# Minibinder replacements against ribosomal silencing factor RsfS

The target is ribosomal silencing factor RsfS from Phycisphaerae.

Target sequence: MTTTPDEFTTRSTPGSTPASAKGPDAARLVAVEAARLVSDLRCEDIVVFDVTGMSQVTNFIVIASGTSDRQIKSVGSEVADLGAQHGFDRYGSDRDAASTWCVVDLVEVMVHLFEPATRGHYDLEMMWGDAPQVKWRRA

Starting binder: GPEESAKKIENKLLEYLEKKGIPLSPEVKALLEKLIKKVKKALEIMSEVSSSKPLNFLKRSLVQFINKFISEVTEIHNQ

Folding the sequences together gives this model.
Amino acid sequence: MTTTPDEFTTRSTPGSTPASAKGPDAARLVAVEAARLVSDLRCEDIVVFDVTGMSQVTNFIVIASGTSDRQIKSVGSEVADLGAQHGFDRYGSDRDAASTWCVVDLVEVMVHLFEPATRGHYDLEMMWGDAPQVKWRRA
Amino acid sequence: GPEESAKKIENKLLEYLEKKGIPLSPEVKALLEKLIKKVKKALEIMSEVSSSKPLNFLKRSLVQFINKFISEVTEIHNQ
């Protein structure tokens, strides 16, 4: 039915342990710190889902609302920098194309930044509504 | 489209259950229906976006949902 997709070759750096092998406690910490960071930067309606399971593509999903394309791009860059500071290489991000949806892919942590109308339109959260939420606010 | 693709995935999962001898009990049927709702939603979003990172995220999420379903129905069957 569909043609075989082009091979999306990941980095071919041989022998190195991917940053993604840092363990679930490190990924949880980064997800929590990312949520706190986007909150400090005035994003709203922040949720963190724990999506660990038997076959993991990612371990944590952070979703937040920004107020403008410019804020979303700026916050996305800050999240990528936070990931790098914790040794989580950015697997890629898509913050361009006048998009109202920015994804920061840190492999074990995925951060989604939306304008509110785009968030409501896609309703991405419906797919993980039964996943446990992680408390991220500071005590 | 998204509906046709979701039906193909559902049919493959039904074939898998039959091959494994897992009956379509009310519990298994409910899990399958929940999975197919997530698959349909993901495929609908994928048809509207052109950026590779959202697409890769959605593709990986579909794999996760399917694997979780398989694990859950296998657990039910083996108890």

All structures and binding effects described here are inferred by computation rather than observed in experiments.

## Helix 3 and its neighbors

Asn67Arg likely makes the binder looser than the parent sequence, initially the starting design. Binder Asn67, in helix 3, has no steady target contact, and the arginine candidate cannot be placed reliably on the target. The contacts do not explain the loss.

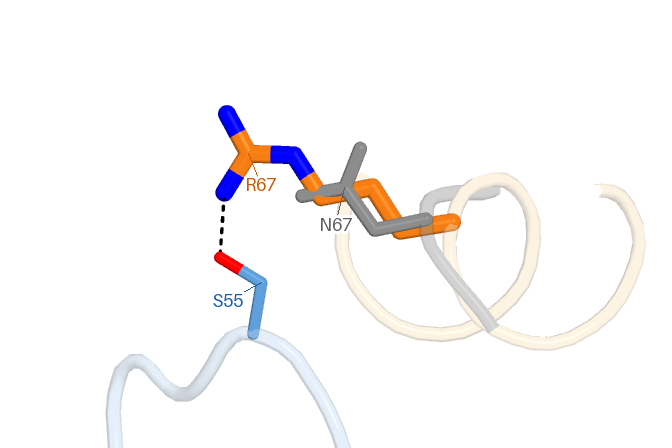
Asn67Arg near target Ser55, with the old side chain gray, the new one orange and target residues blue. Here and below, any dashes link polar atoms that lie close in one sampled model; the description keeps to bonds found in a majority of the models.

Grafting Lys41Phe, Pro54Thr and Ser61Asn onto the parent sequence is predicted to loosen its grip greatly. In the parent, Lys41 of helix 2 hydrogen-bonds to the backbone of target Tyr122 and lies against Asp123, Met126 and Met127. In helix 3, Pro54 rests on target Asp94, Trp101 and Val103, and Ser61 on Trp128. The candidate's binding mode is uncertain, and no single replacement can be blamed.

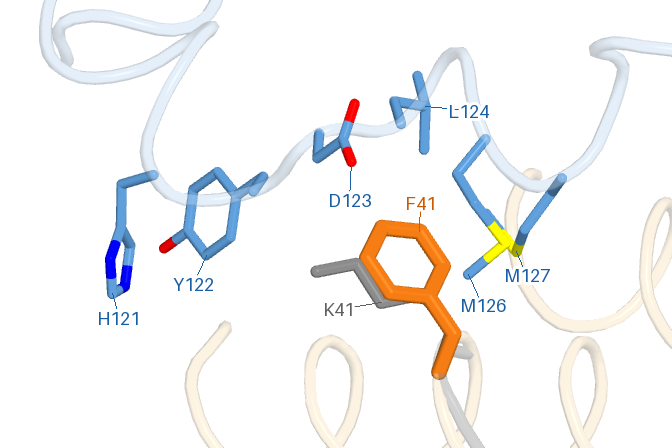
Lys41Phe, laid onto the parent's pose, with target His121 to Leu124, Met126 and Met127.

For Gln64Leu, the prediction is weaker binding than the parent's. Gln64, in helix 3, only grazes target Ser55 and Trp128. Leucine removes a side chain capable of hydrogen bonding, which may matter beside a serine, although the model settles on no dependable arrangement.

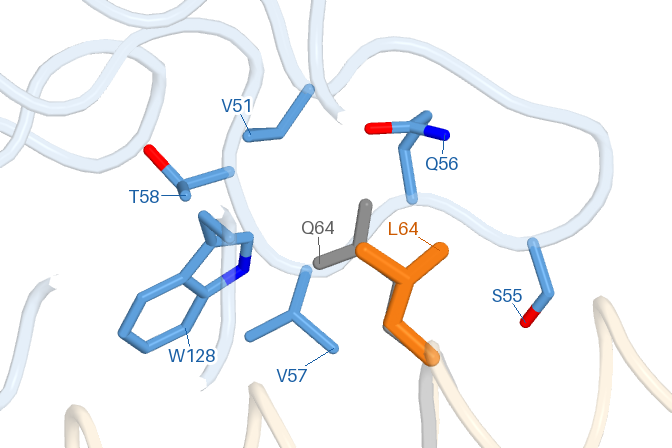
Gln64Leu, laid onto the parent's pose, with target Ser55, Gln56, Val57 and Trp128.

The Ile45Leu, Arg60Tyr and Ser61Thr candidate is expected to bind far less tightly than the parent. Ile45, in helix 2, normally meets target Trp101 and Tyr122, while Arg60, in helix 3, touches target Val57 and forms a salt bridge with Asp105. Tyrosine cannot keep that bridge, and the other replacements reshape side chains facing aromatic rings. With no reliable complex, these effects cannot be separated.

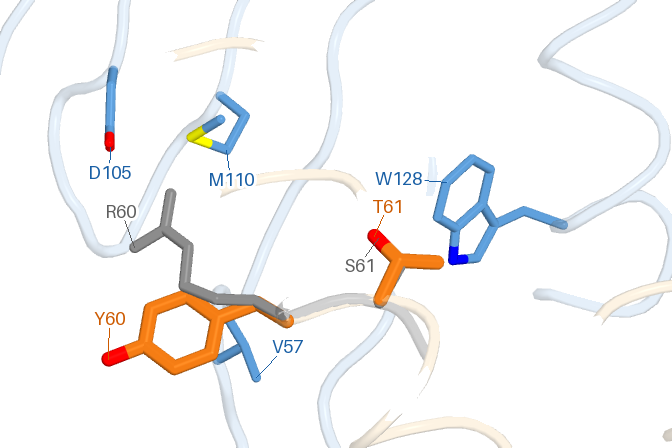
Arg60Tyr and Ser61Thr, laid onto the parent's pose, with target Val57, Asp105, Met110 and Trp128.

## The nonpolar faces of helices 2 and 3

Phe65Val likely makes the binder looser than the parent. Phe65, in helix 3, covers target Met127 and Trp128. The candidate's placement is uncertain, but valine is probably too short to replace the ring and is also less comfortable in a helix.

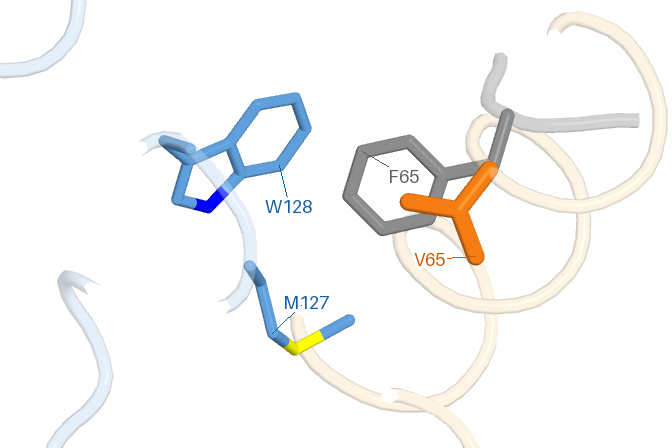
Phe65Val with target Met127 and Trp128.

Introducing Ala42Phe and Phe65Met is predicted to weaken the grip sharply. Ala42, in helix 2, only brushes target Met127, so a ring there may crowd the interface, while methionine gives up the flat surface of Phe65. No trustworthy complex emerges to distinguish these possibilities.

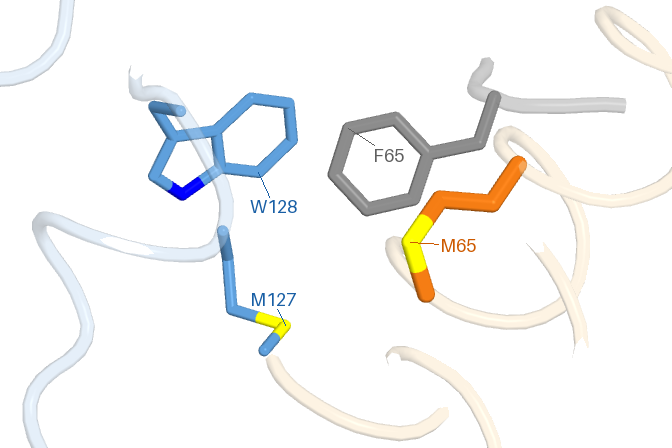
Phe65Met with target Met127 and Trp128.

With Ile45Gln, computed binding falls far below the parent's. The candidate cannot be positioned with confidence, but this replacement stands alone and so implicates position 45. A polar amide is probably a poor substitute for branched hydrocarbon against target Trp101 and Tyr122.

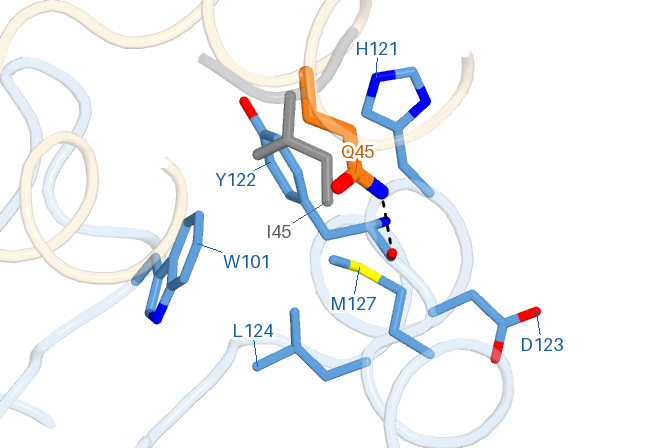
Ile45Gln with target Trp101, Tyr122 and neighboring residues.

The Leu58Phe and Phe65Ala candidate is expected to bind much less tightly than the parent. Leu58, in helix 3, makes only glancing contact with target Leu124 and Met127. Its replacement adds bulk, while alanine strips away the ring at 65. The binding mode is unresolved; the result agrees with Phe65Val but says little about position 58 alone.

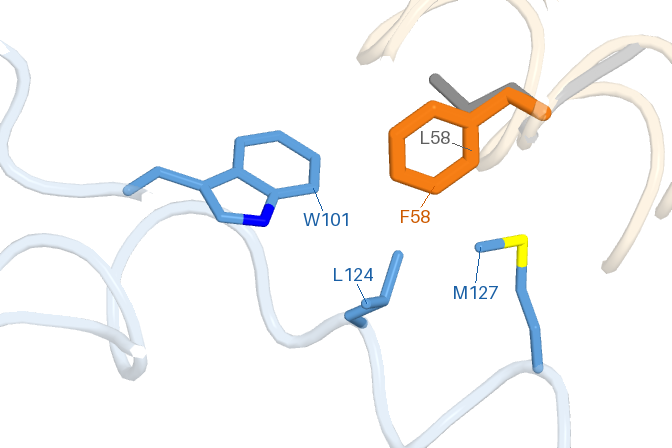
Leu58Phe, laid onto the parent's pose, with target Trp101, Leu124 and Met127.

Glu4Ile, Glu48Pro and Phe65Met together likely make a far looser binder. Glu4, in helix 1, has no lasting target contact, whereas Glu48 hydrogen-bonds to target His121 and leans on Tyr122. Proline cannot supply that bond and may distort the end of helix 2. The Phe65 ring is also lost, and the complex is too uncertain to apportion blame.

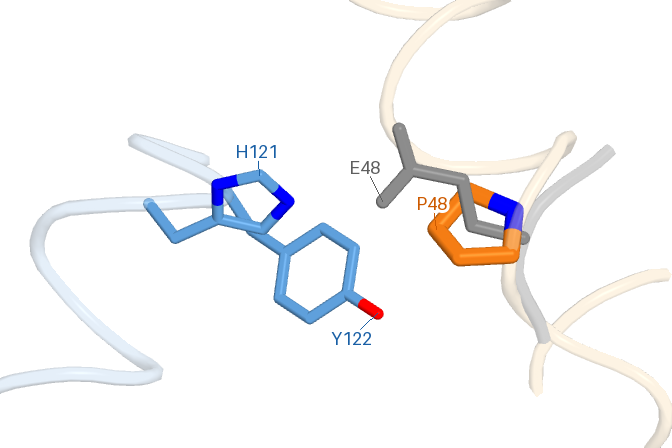
Glu48Pro with target His121 and Tyr122.

Grafting Leu58Met and Ile70Gln onto the parent is predicted to improve its grip. Where leucine made slight contact, the longer, flexible Met58 settles against target Trp101 and Met127. Position 70, in helix 3, stays clear of the target with either side chain. Binder Lys37 gains contact with target Met126, and binder Phe57 and Arg60 make new contacts with target Val57, although Lys41 loses its hydrogen bond to target Tyr122. Better packing at 58 is a plausible cause but is not isolated. This candidate becomes the parent sequence.

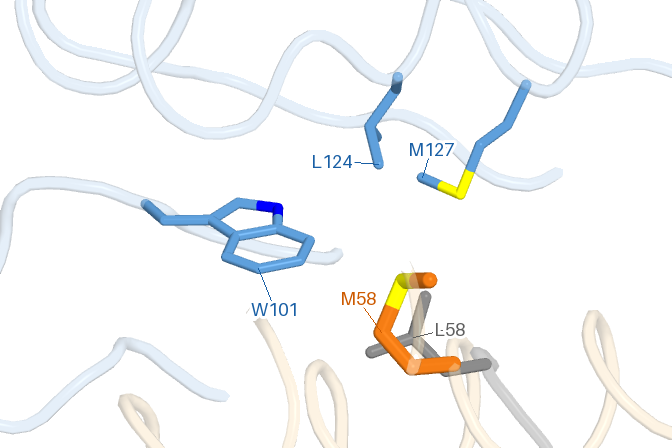
Leu58Met with target Trp101, Leu124 and Met127.

## From helix 2 through the loop into helix 3

For Glu48Tyr, the prediction is weaker binding than the new parent's. Tyrosine still lies against target His121 and Tyr122 but lacks glutamate's hydrogen bond to His121, and binder Lys37 and Gln64 also lose contacts. The polar bond appears more useful here than added aromatic surface.

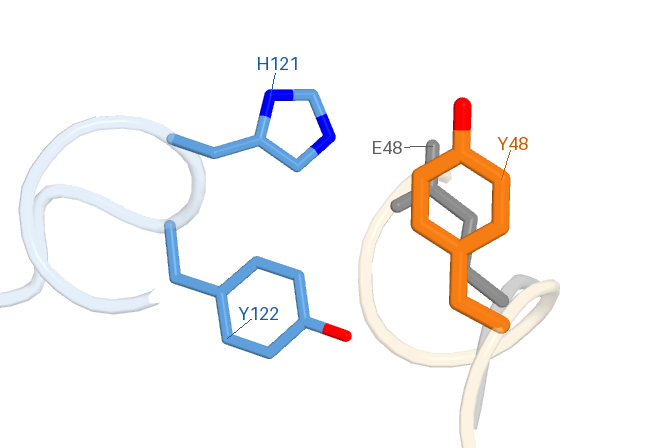
Glu48Tyr with target His121 and Tyr122.

The Val49Leu and Glu72Arg candidate is expected to bind far less tightly than the parent. In the loop, Leu49 retains valine's contacts with target Trp101 and Tyr122 but not Asp96. Position 72, in helix 3, remains away from the target. Binder Lys37, Lys41 and Phe57 each lose a contact, while Lys68 gains one with target Met54. The larger loop residue may shift the binder, though the charge reversal could also contribute.

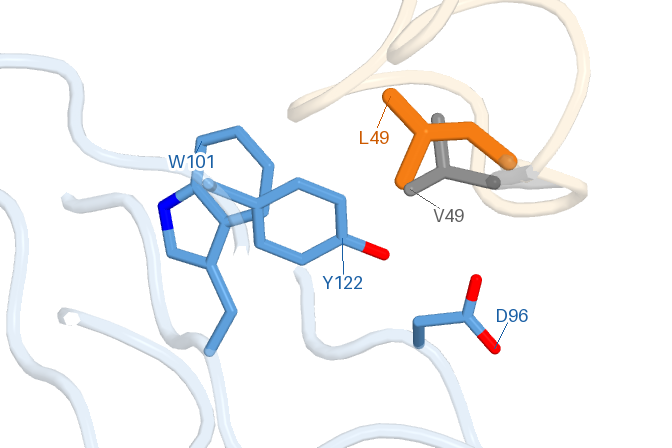
Val49Leu with target Asp96, Trp101 and Tyr122.

Lys37Asp with Phe57Trp likely makes the binder much looser than the parent. Lys37, in helix 2, lies along target Met126, and Phe57, in helix 3, nestles among target Val57, Ile61, Met110, His112, Leu124 and Trp128. Tryptophan may overfill this pocket, and aspartate lacks lysine's reach. Without a dependable structure, both explanations remain tentative.

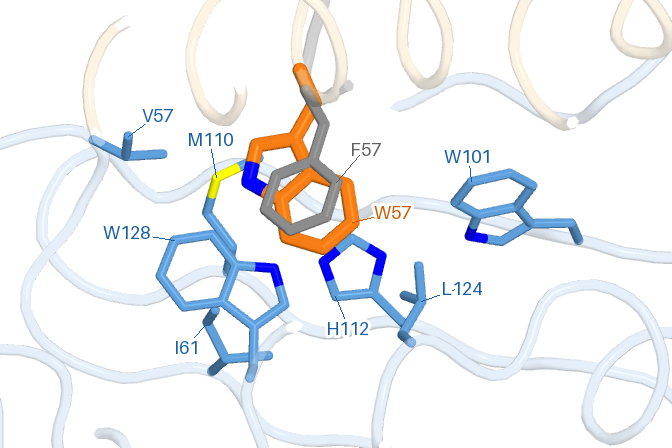
Phe57Trp, laid onto the parent's pose, with target Ile61, Met110, His112, Leu124 and Trp128.

Placing Pro54Arg in the parent is predicted to loosen its grip. Proline sits on target Trp101 and Val103. Arginine gives up Val103, extends along Asp94 to Asp96, and adds a salt bridge to Asp94 and a hydrogen bond to the Trp101 backbone. Meanwhile, binder Val49 and Met58 both lose contact with target Trp101. The new polar bonds apparently fail to compensate for the disturbed nonpolar cluster.

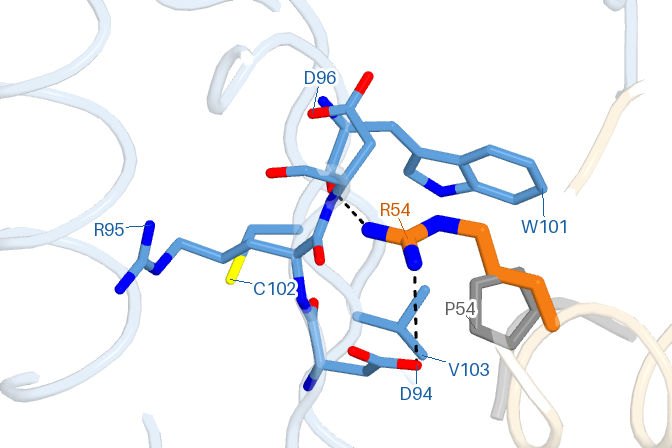
Pro54Arg, with the parent laid onto the new pose, beside target Asp94 to Asp96, Trp101 and Val103.

## Along helix 3 and the preceding loop

With Gln64Asp, computed binding rises far above the parent's. Glutamine merely rests against target Ser55 and Val57, whereas aspartate hydrogen-bonds to Ser55 and the Gln56 backbone and also touches Trp128. Binder Lys68 gains contact with target Met54, while Phe57 and Arg60 lose their recently gained contacts with target Val57. A short hydrogen-bond acceptor seems well matched to this target loop, consistent with the poorer result for leucine. The candidate becomes the parent sequence.

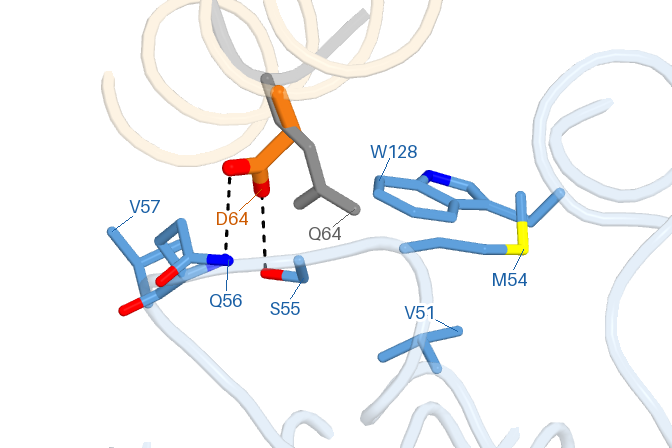
Gln64Asp with target Met54 to Val57 and Trp128.

The Lys53Leu, Arg60Gln and Lys68Asn candidate, altered entirely in helix 3, is expected to bind more tightly than the parent. Leu53 keeps the backbone hydrogen bond to target Asp94 and the contacts with Asp94 and Val103, and trades Asp105 for Gly92 and Ser93. Gln60 still touches target Val57 but gives up the Asp105 salt bridge, which is therefore dispensable in this combination. Asn68 adds a hydrogen bond to the target Met54 backbone, and binder Ser61 gains one to target Trp128. The improvement cannot be assigned to any one replacement, and all three are carried forward.

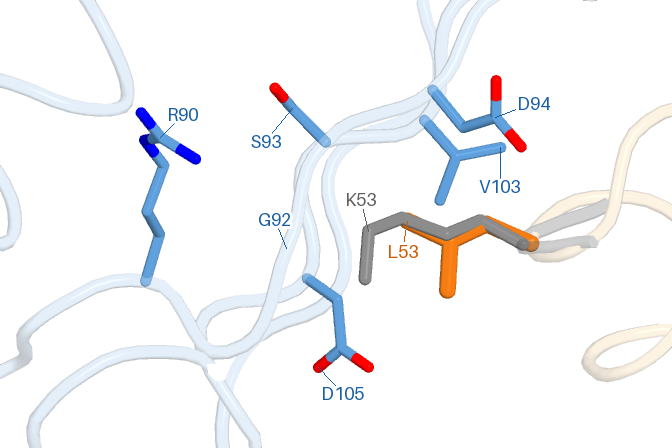
Lys53Leu with target Gly92 to Asp94, Val103 and Asp105.

Met58Ile likely leaves the binder neither tighter nor looser, and the parent is retained. Isoleucine keeps contact with target Trp101 but not Met127, and binder residues 49 to 51 lose some interactions with target Asp96. Reaching Trp101 may be what matters most at this position.

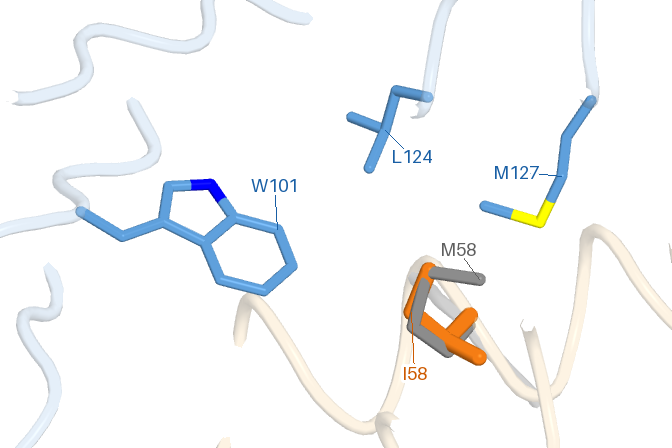
Met58Ile with target Trp101, Leu124 and Met127.

Grafting Val49Arg onto the parent is predicted to loosen its grip greatly. Arginine keeps valine's contacts with target Asp96, Trp101 and Tyr122, adding a salt bridge to Asp96 and a hydrogen bond to Tyr122. However, binder Ser50 and Ser51 lose backbone-mediated hydrogen bonds with target Arg95 and Asp96. As with leucine, a larger side chain may unsettle the loop.

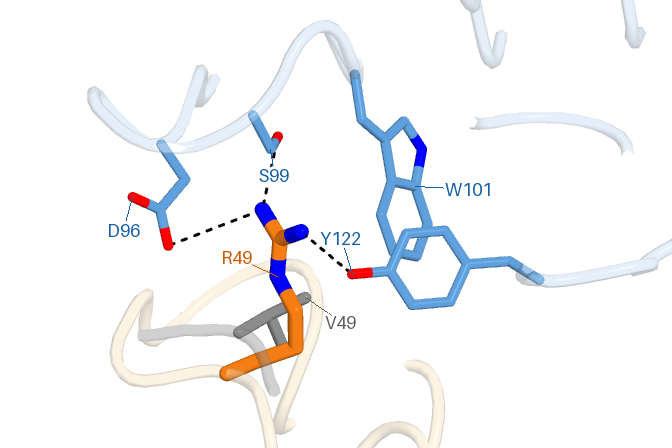
Val49Arg with target Asp96, Ser99, Trp101 and Tyr122.

## The complete interface

The best design carries Lys53Leu, Leu58Met, Arg60Gln, Gln64Asp, Lys68Asn and Ile70Gln. It is predicted to bind far better than the starting design, and its interface is modelled with confidence.

Final binder: GPEESAKKIENKLLEYLEKKGIPLSPEVKALLEKLIKKVKKALEIMSEVSSSLPLNFMKQSLVDFINNFQSEVTEIHNQ

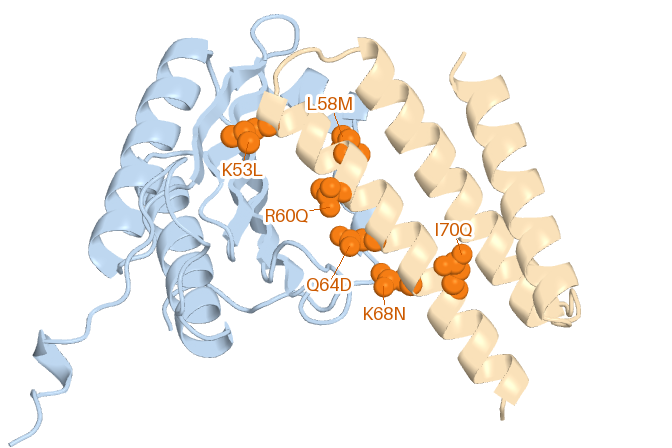
The final complex, with the target pale blue, the binder pale orange and side chains that differ from the start as orange spheres.

The predictions favor a closely fitted nonpolar center. Binder Ile45, a small Val49, Pro54 and methionine or isoleucine at 58 surround target Trp101. Binder Phe57 occupies the pocket formed by target Ile61, Met110, His112 and Leu124, and Phe65 covers target Met127 and Trp128.

Around this center, they favor well-placed hydrogen bonds, most clearly from binder Asp64 to target Ser55 and Gln56, and from binder Glu48 to target His121. Leu53, Gln60 and Asn68 are supported as a group. The binder segment from Ser50 to Leu53 bonds to target Asp94 to Asp96, and binder Lys34 and Lys38, never varied, pair with target Asp130.

The predictions disfavor a polar residue at 45, loss of the ring at 65, leucine at 64, tyrosine at 48 and arginine at 67. They also disfavor arginine at 49 or 54, where a new salt bridge comes at the expense of neighboring contacts.